The target is a fimbrial protein from Klebsiella.

Target sequence: TTPSQKTIKMDVTCPQGSVGNKLYYWFNPVNGTSSAGDGIIDNMITGTEAANNVGVIFKIDNKPIIFYDAETYSFDKAQASQNFTFTADYYRMSDNSAEVSSGHVKAMLEVVIQEE

Starting minibinder sequence: GILEILFIAIEDADGGEEVDQDGEGELFDAEEVKVLLERFVESVLRQFPDITPEQEARMREVVEDAPDEANLYELSIYQHAILEAAGLLRAHQ

Modelled complex:
Amino acid sequence: TTPSQKTIKMDVTCPQGSVGNKLYYWFNPVNGTSSAGDGIIDNMITGTEAANNVGVIFKIDNKPIIFYDAETYSFDKAQASQNFTFTADYYRMSDNSAEVSSGHVKAMLEVVIQEE
Amino acid sequence: GILEILFIAIEDADGGEEVDQDGEGELFDAEEVKVLLERFVESVLRQFPDITPEQEARMREVVEDAPDEANLYELSIYQHAILEAAGLLRAHQ
């Protein structure tokens, strides 16, 4: 892999009425996931400009993010302000380097903040 | 209930990355909406093999009811409806 990893910091502010509640954060891919593995979102770019067989892998605490899971990631007791971080990095989706090409990559992730 | 929905885009125009926390300007036409929602259903079914045929039918009904166009927030509403149909959306309120 390359040192292209990005760290994304999510600053979460709560309305006063939500302070003290359990606060969940969870993740959904916008453009679908690959059968290649966990935490990977497919390249949204198609056609001749696209990087072929390249996606984006998202991780929390160096583990692939579990998508569609509103129970795993949380703040047990919300404060007026808190944060979490996750990382994104390019992911080669084929072991055959001839099938991997340079080009444009776009992946979109929805992040949902939800109180109990 | 849901406090906030945010969209993060990772884009690479030539070896760089940009993080976009606001994708509200993105507008998808009817064909794009259907493709995105169909791929969303396929991804959920792949991850959760215990989804029943009855649940899958309800998920696909959401795709069939999708609008002629949508921005990211509107698309999210249908994606959340798909998750609810699959029995996956656990609304802690």

All structures and binding effects described here are computed predictions, not measurements.

Trial 1 makes the substitutions I2L, L3Y and R39K in the binder, and predicted binding is improved. The binder's N-terminus rearranges: Y3, on the first strand, takes over position 2's contacts with target V112 and Q114. L2 moves against target L23 and replaces G1 as the backbone partner of target E115. Position 39, in the first helix, still only grazes target N31, so the gain probably comes from the N-terminal pair. This becomes the working design.

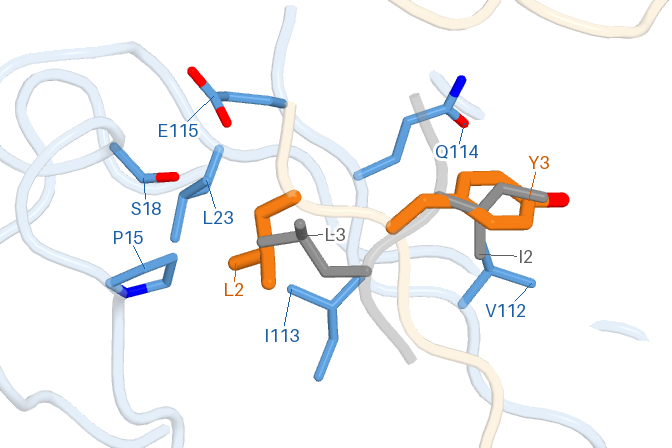
I2L and L3Y near target L23, V112, Q114 and E115, with the old binder laid onto the new pose, old side chains gray, new ones orange and target residues blue. Here and below, any dashes link polar atoms that lie close in one sampled model; a bond that most other predictions lack is treated as absent in the text.

Trial 2 pairs I10F with F48I, and predicted affinity falls. On the first strand, F10 keeps isoleucine's hydrophobic partners, target V56, F58 and A88, and also reaches K6 and Y90. Binder loop residue 48 nearly loses target Y68, and neighboring Q47 stops hydrogen bonding to the backbone of target F67. Either crowding at 10 or thinner packing at 48 could be responsible.

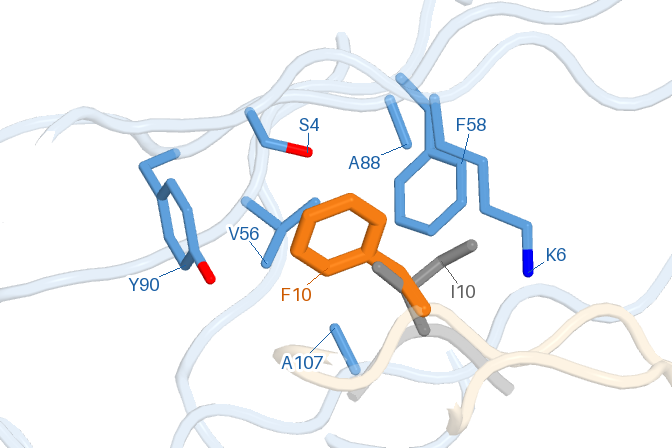
I10F among target V56, F58, A88 and Y90.

Trial 3, with E11D, D12L and L72I, is predicted to be neutral. Binder D11 keeps the salt bridge to target K106 and hydrogen bonds to H104, perhaps compensating as loop residue 12 lets go of that histidine. L12 still holds target Y90 and the V105 backbone, while I72, in the third helix, keeps target M108 but loses V30. None of these is carried forward.

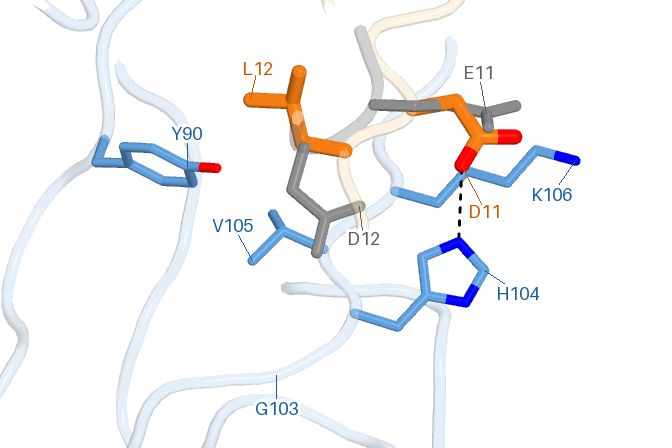
E11D and D12L beside target Y90, H104, V105 and K106.

Trial 4 brings I8V, A13E and Q47K, leaving predicted binding essentially unchanged. Binder V8 preserves the contact with the target's own I8 and the backbone pairing with L109, while loop residue E13 finds no lasting partner. In the first helix, K47 trades the hydrogen bond to target F67 for a salt bridge with target D38, apparently an even exchange. The working design stays as it is.

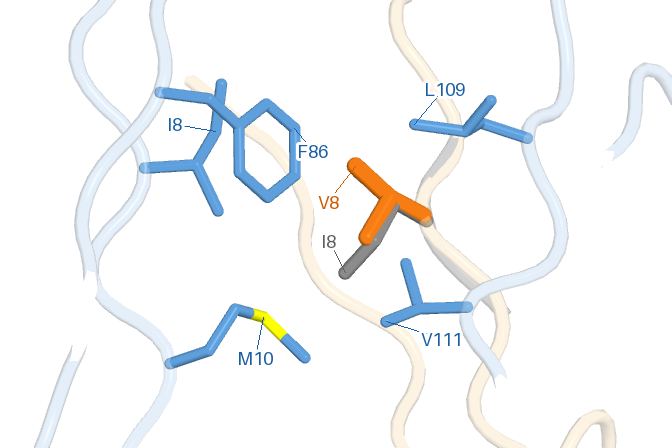
Binder I8V with target I8, M10, F86 and L109.

In trial 5, E4D and V19L are predicted to be tolerated, with no clear gain. Binder D4 adds some packing against target I113 and keeps its backbone hydrogen bond there, which either acidic residue can make. L19, on the second strand, merely brushes target M108. Neither is kept.

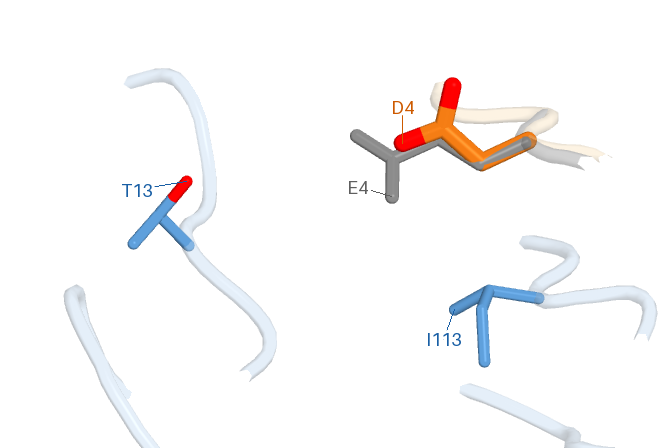
E4D next to target T13 and I113.

Trial 6 introduces L36Q and Q93H, and the result is expected to be a weaker binder. Leucine 36, in the binder's first helix, rests against target N31 and M44, whereas glutamine only skims V30 and N31. Position 93 has no stable contact in either form, so the likelier cause is the loss of a hydrophobic partner for the target's methionine.

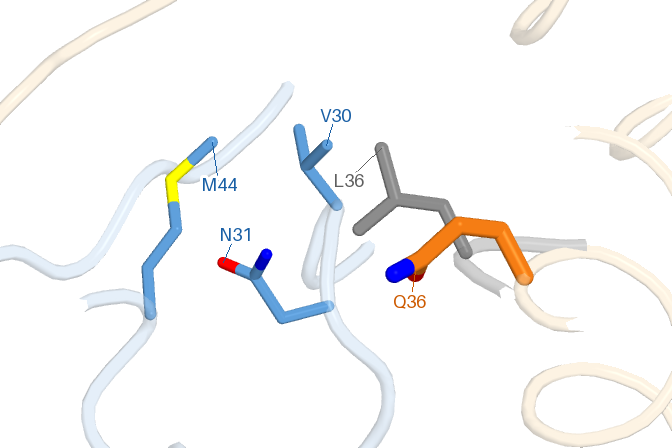
L36Q near target V30, N31 and M44.

Trial 7 combines A9F, Q47W and A91T and is predicted to be strongly deleterious. On the first strand, F9 still meets target M108, now joined by binder F28, and position 91 remains at the fringe of target Q114. W47 stays against target Y68 but gives up the hydrogen bond to F67. Trial 4 loses that bond too, so tryptophan's bulk or the lack of a replacement salt bridge may matter, though the contacts do not explain so large a drop.

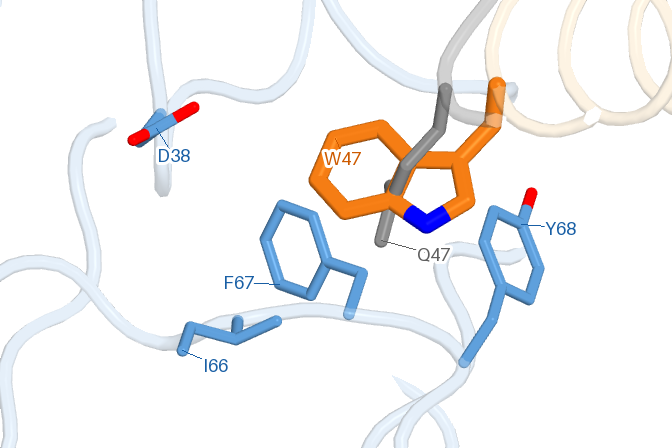
Q47W with target D38, I66, F67 and Y68.

With Y3L and R46A in trial 8, predicted binding is reduced. Restoring L3 returns the N-terminus to roughly its starting arrangement, and binder L2 leaves target L23 and E115. In the first helix, A46 loses arginine's hydrogen bond to the target T33 backbone and its contacts with S34 and S35. Either change could carry the cost.

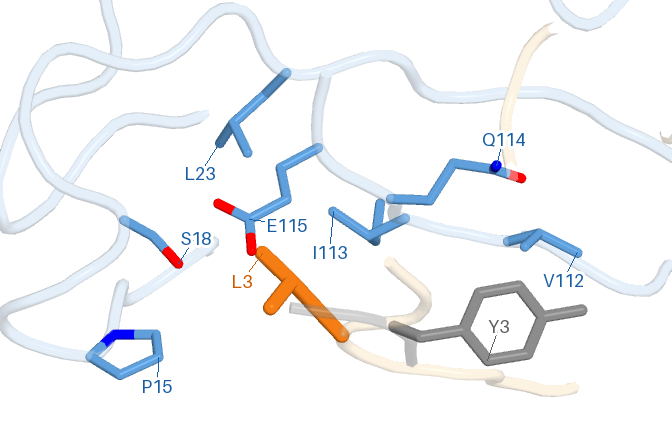
Y3L near target V112, I113, Q114 and E115.

Trial 9 tries L2I and Q79N, and predicted affinity holds about level. Binder I2 keeps target L23 and E115 while spreading onto C14, P15, S18 and I113. In the third helix, the shorter N79 loses glutamine's hydrogen bond to the backbone of target V30. Gain and loss may cancel, and the pair is not adopted.

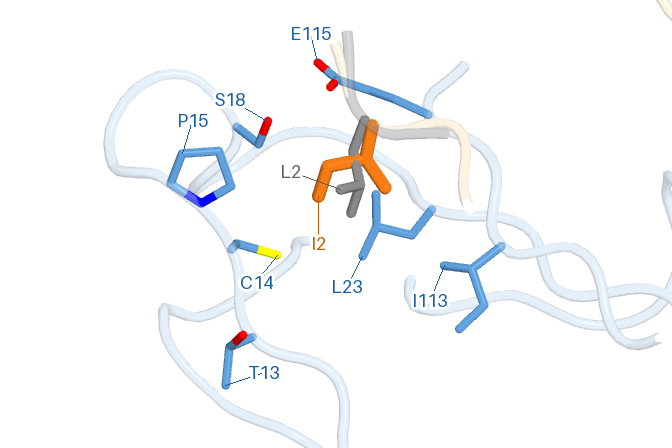
L2I among target C14, P15, S18, L23 and I113.

Trial 10 makes I10D, Q47R and R90D, and predicted affinity falls sharply. The pose shifts, with binder D10 leaving target V56, F58 and A88 for H104 and K106. Burying a carboxylate among hydrophobic side chains is costly, which makes it a plausible cause. However, R47 also loses the bond to target F67, loop residue 90 loses its salt bridge to target E71, and L2 slips away from target L23 and E115.

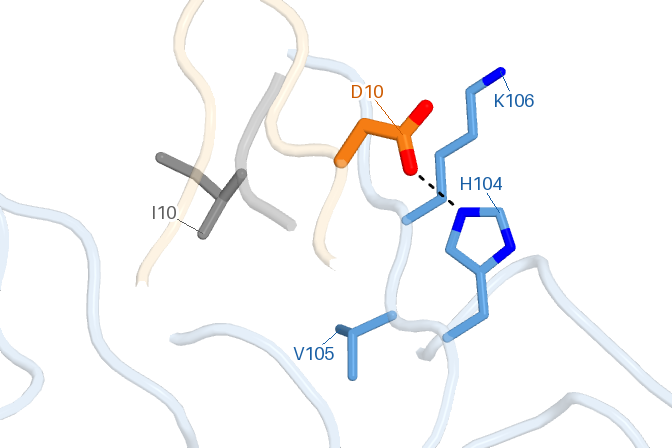
I10D near target H104, V105 and K106, with the old binder laid onto the new pose.

In trial 11, L36G and H80Y are predicted to be severely damaging. Glycine has no side chain to offer target N31 and M44, and binder F28 loses M44 as well. In the third helix, H80 lies against target W26 and hydrogen bonds to E110, while the larger tyrosine keeps only a glancing contact with W26. Both losses probably contribute, and glycine may also loosen the first helix.

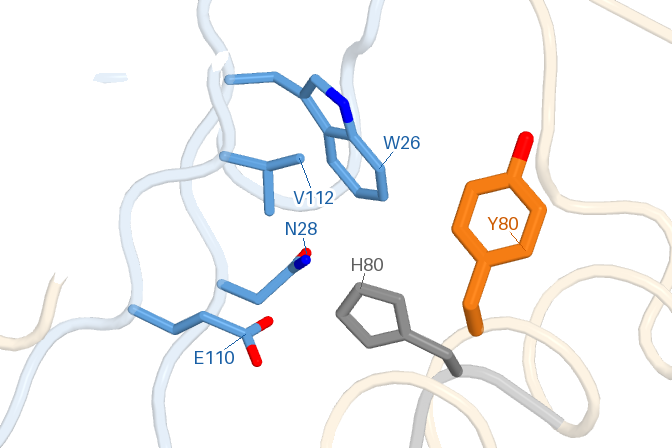
H80Y beside target W26, N28 and E110.

Trial 12, with E11Y and S43H, is expected to give a much weaker binder. Y11 still touches target K106 but loses the salt bridge, along with a backbone hydrogen bond to target Y90. In the first helix, H43 gains contacts with target G32 and T33 but leaves Y68. The missing charge, a ring too large for serine's place, or both could outweigh those additions.

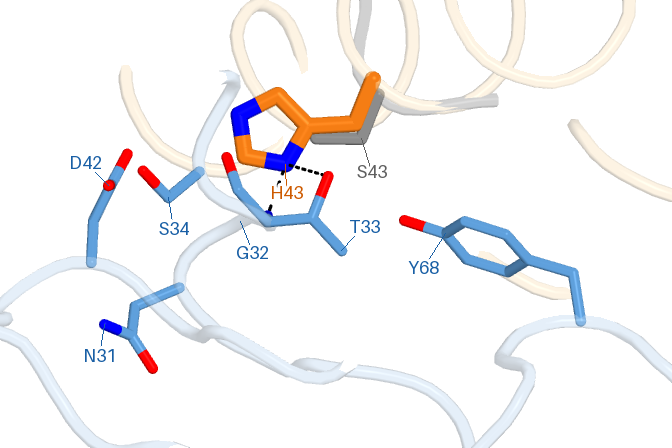
S43H with target G32, T33 and Y68.

Trial 13 introduces Y3W, S43L and R90Y, and predicted binding is greatly reduced. The binder can no longer be placed reliably, so there are no new contacts to read. The substitutions disturb Y3's site on target V112 and Q114, and remove both the serine hydroxyl that bonds to target T33 and the charge that pairs with target E71. Their effects cannot be separated.

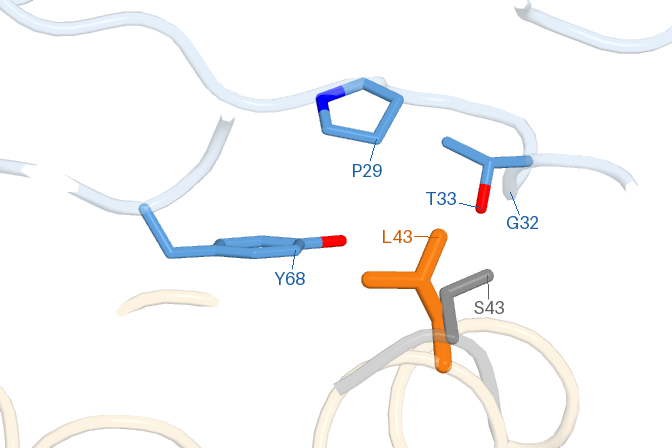
S43L and target P29, G32, T33 and Y68.

Trial 14 makes L6I, I10A and R46K, a combination predicted to be neutral. On the first strand, I6 keeps target M10 and V111 and adds I113. A10 loses target V56 and A88 but retains F58 and the backbone bond to A107, suggesting that a small nonpolar residue can serve here. K46 hydrogen bonds to the backbone of target S34 instead of T33. The working design is still the one from trial 1.

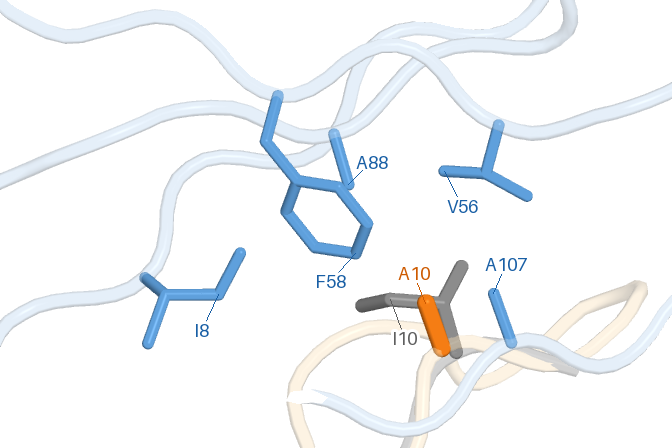
I10A among target V56, F58, A88 and A107.

Trial 15 pairs A9F with V44I and is predicted to be beneficial. Where alanine touches only target M108, F9 spans K106 and M108, and binder F28 replaces L72 against that methionine. In the first helix, I44 keeps target Y68 with a slightly larger hydrophobic side chain. Binder G15 and R90 also gain hydrogen bonds to target K6 and A70, respectively. Fuller packing may explain the gain, though neither substitution is tested alone, and the drop in trial 7 now seems more likely to involve A9F's companions. Both substitutions enter the working design.

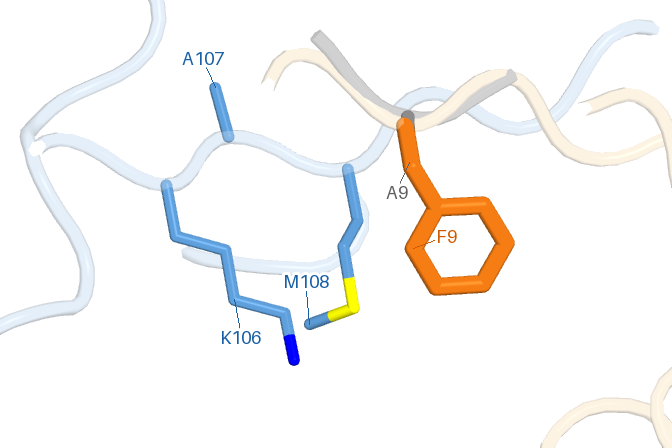
A9F beside target K106, A107 and M108.

Trial 16 tries G15D and S43L, and predicted affinity falls steeply. No dependable pose emerges. In the working design, G15 on the second strand bonds through its backbone to target K6, while S43 bonds to target T33 and touches Y68. S43L is shared with trial 13, which points to a need for a small polar residue at 43, although replacing the glycine may hurt too.

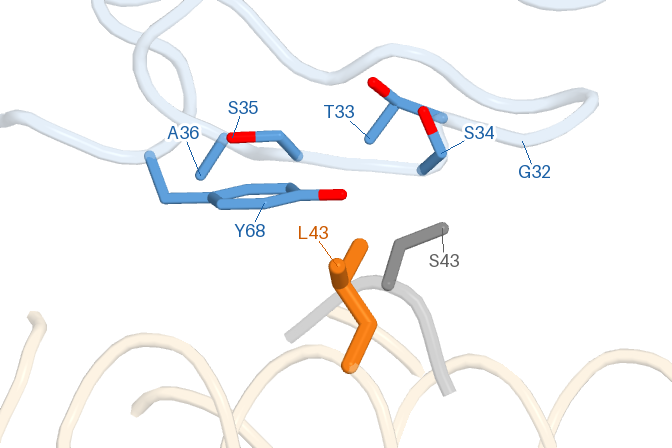
S43L with target G32, T33, S34 and Y68.

The best design overall comes from trial 15. It carries I2L, L3Y, A9F, R39K and V44I, has a confidently modelled interface, and is predicted to bind far better than the starting design.

Final sequence: GLYEILFIFIEDADGGEEVDQDGEGELFDAEEVKVLLEKFVESILRQFPDITPEQEARMREVVEDAPDEANLYELSIYQHAILEAAGLLRAHQ

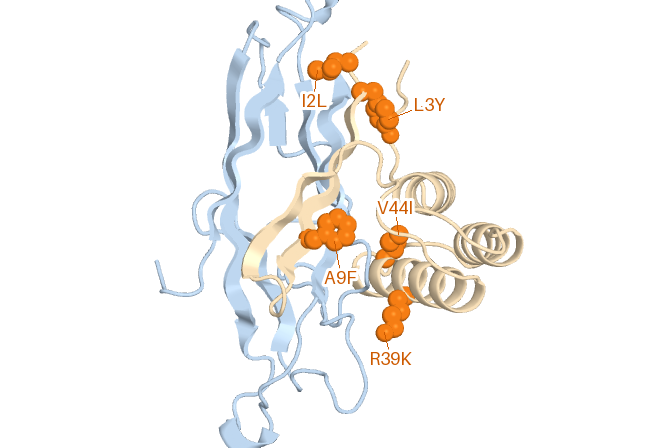
The final complex, with the target pale blue, the binder pale orange and side chains that differ from the start as orange spheres.

For this target, the predictions favor a binder strand that pairs backbone to backbone along target V105 to E115, with nonpolar side chains at binder positions 6, 8 and 10. They also favor leucine or isoleucine at 2, tyrosine at 3, and phenylalanine at 9 together with isoleucine at 44. The better-predicted designs keep an acid at 11 for target K106 and arginine at 90 for target E71.

Around the binder's helices, the preferred pattern is leucine at 36 against target M44, hydrophobic residues at 40, 44, 48 and 83 around target Y68, serine at 43 beside target T33, a long basic residue at 46, and histidine at 80 for target E110. The changes to avoid, all inferred from substitutions made in combination, are a charge at 10, a polar or absent side chain at 36, lost salt bridges at 11 and 90, and extra bulk at 80 or, most consistently, at 43.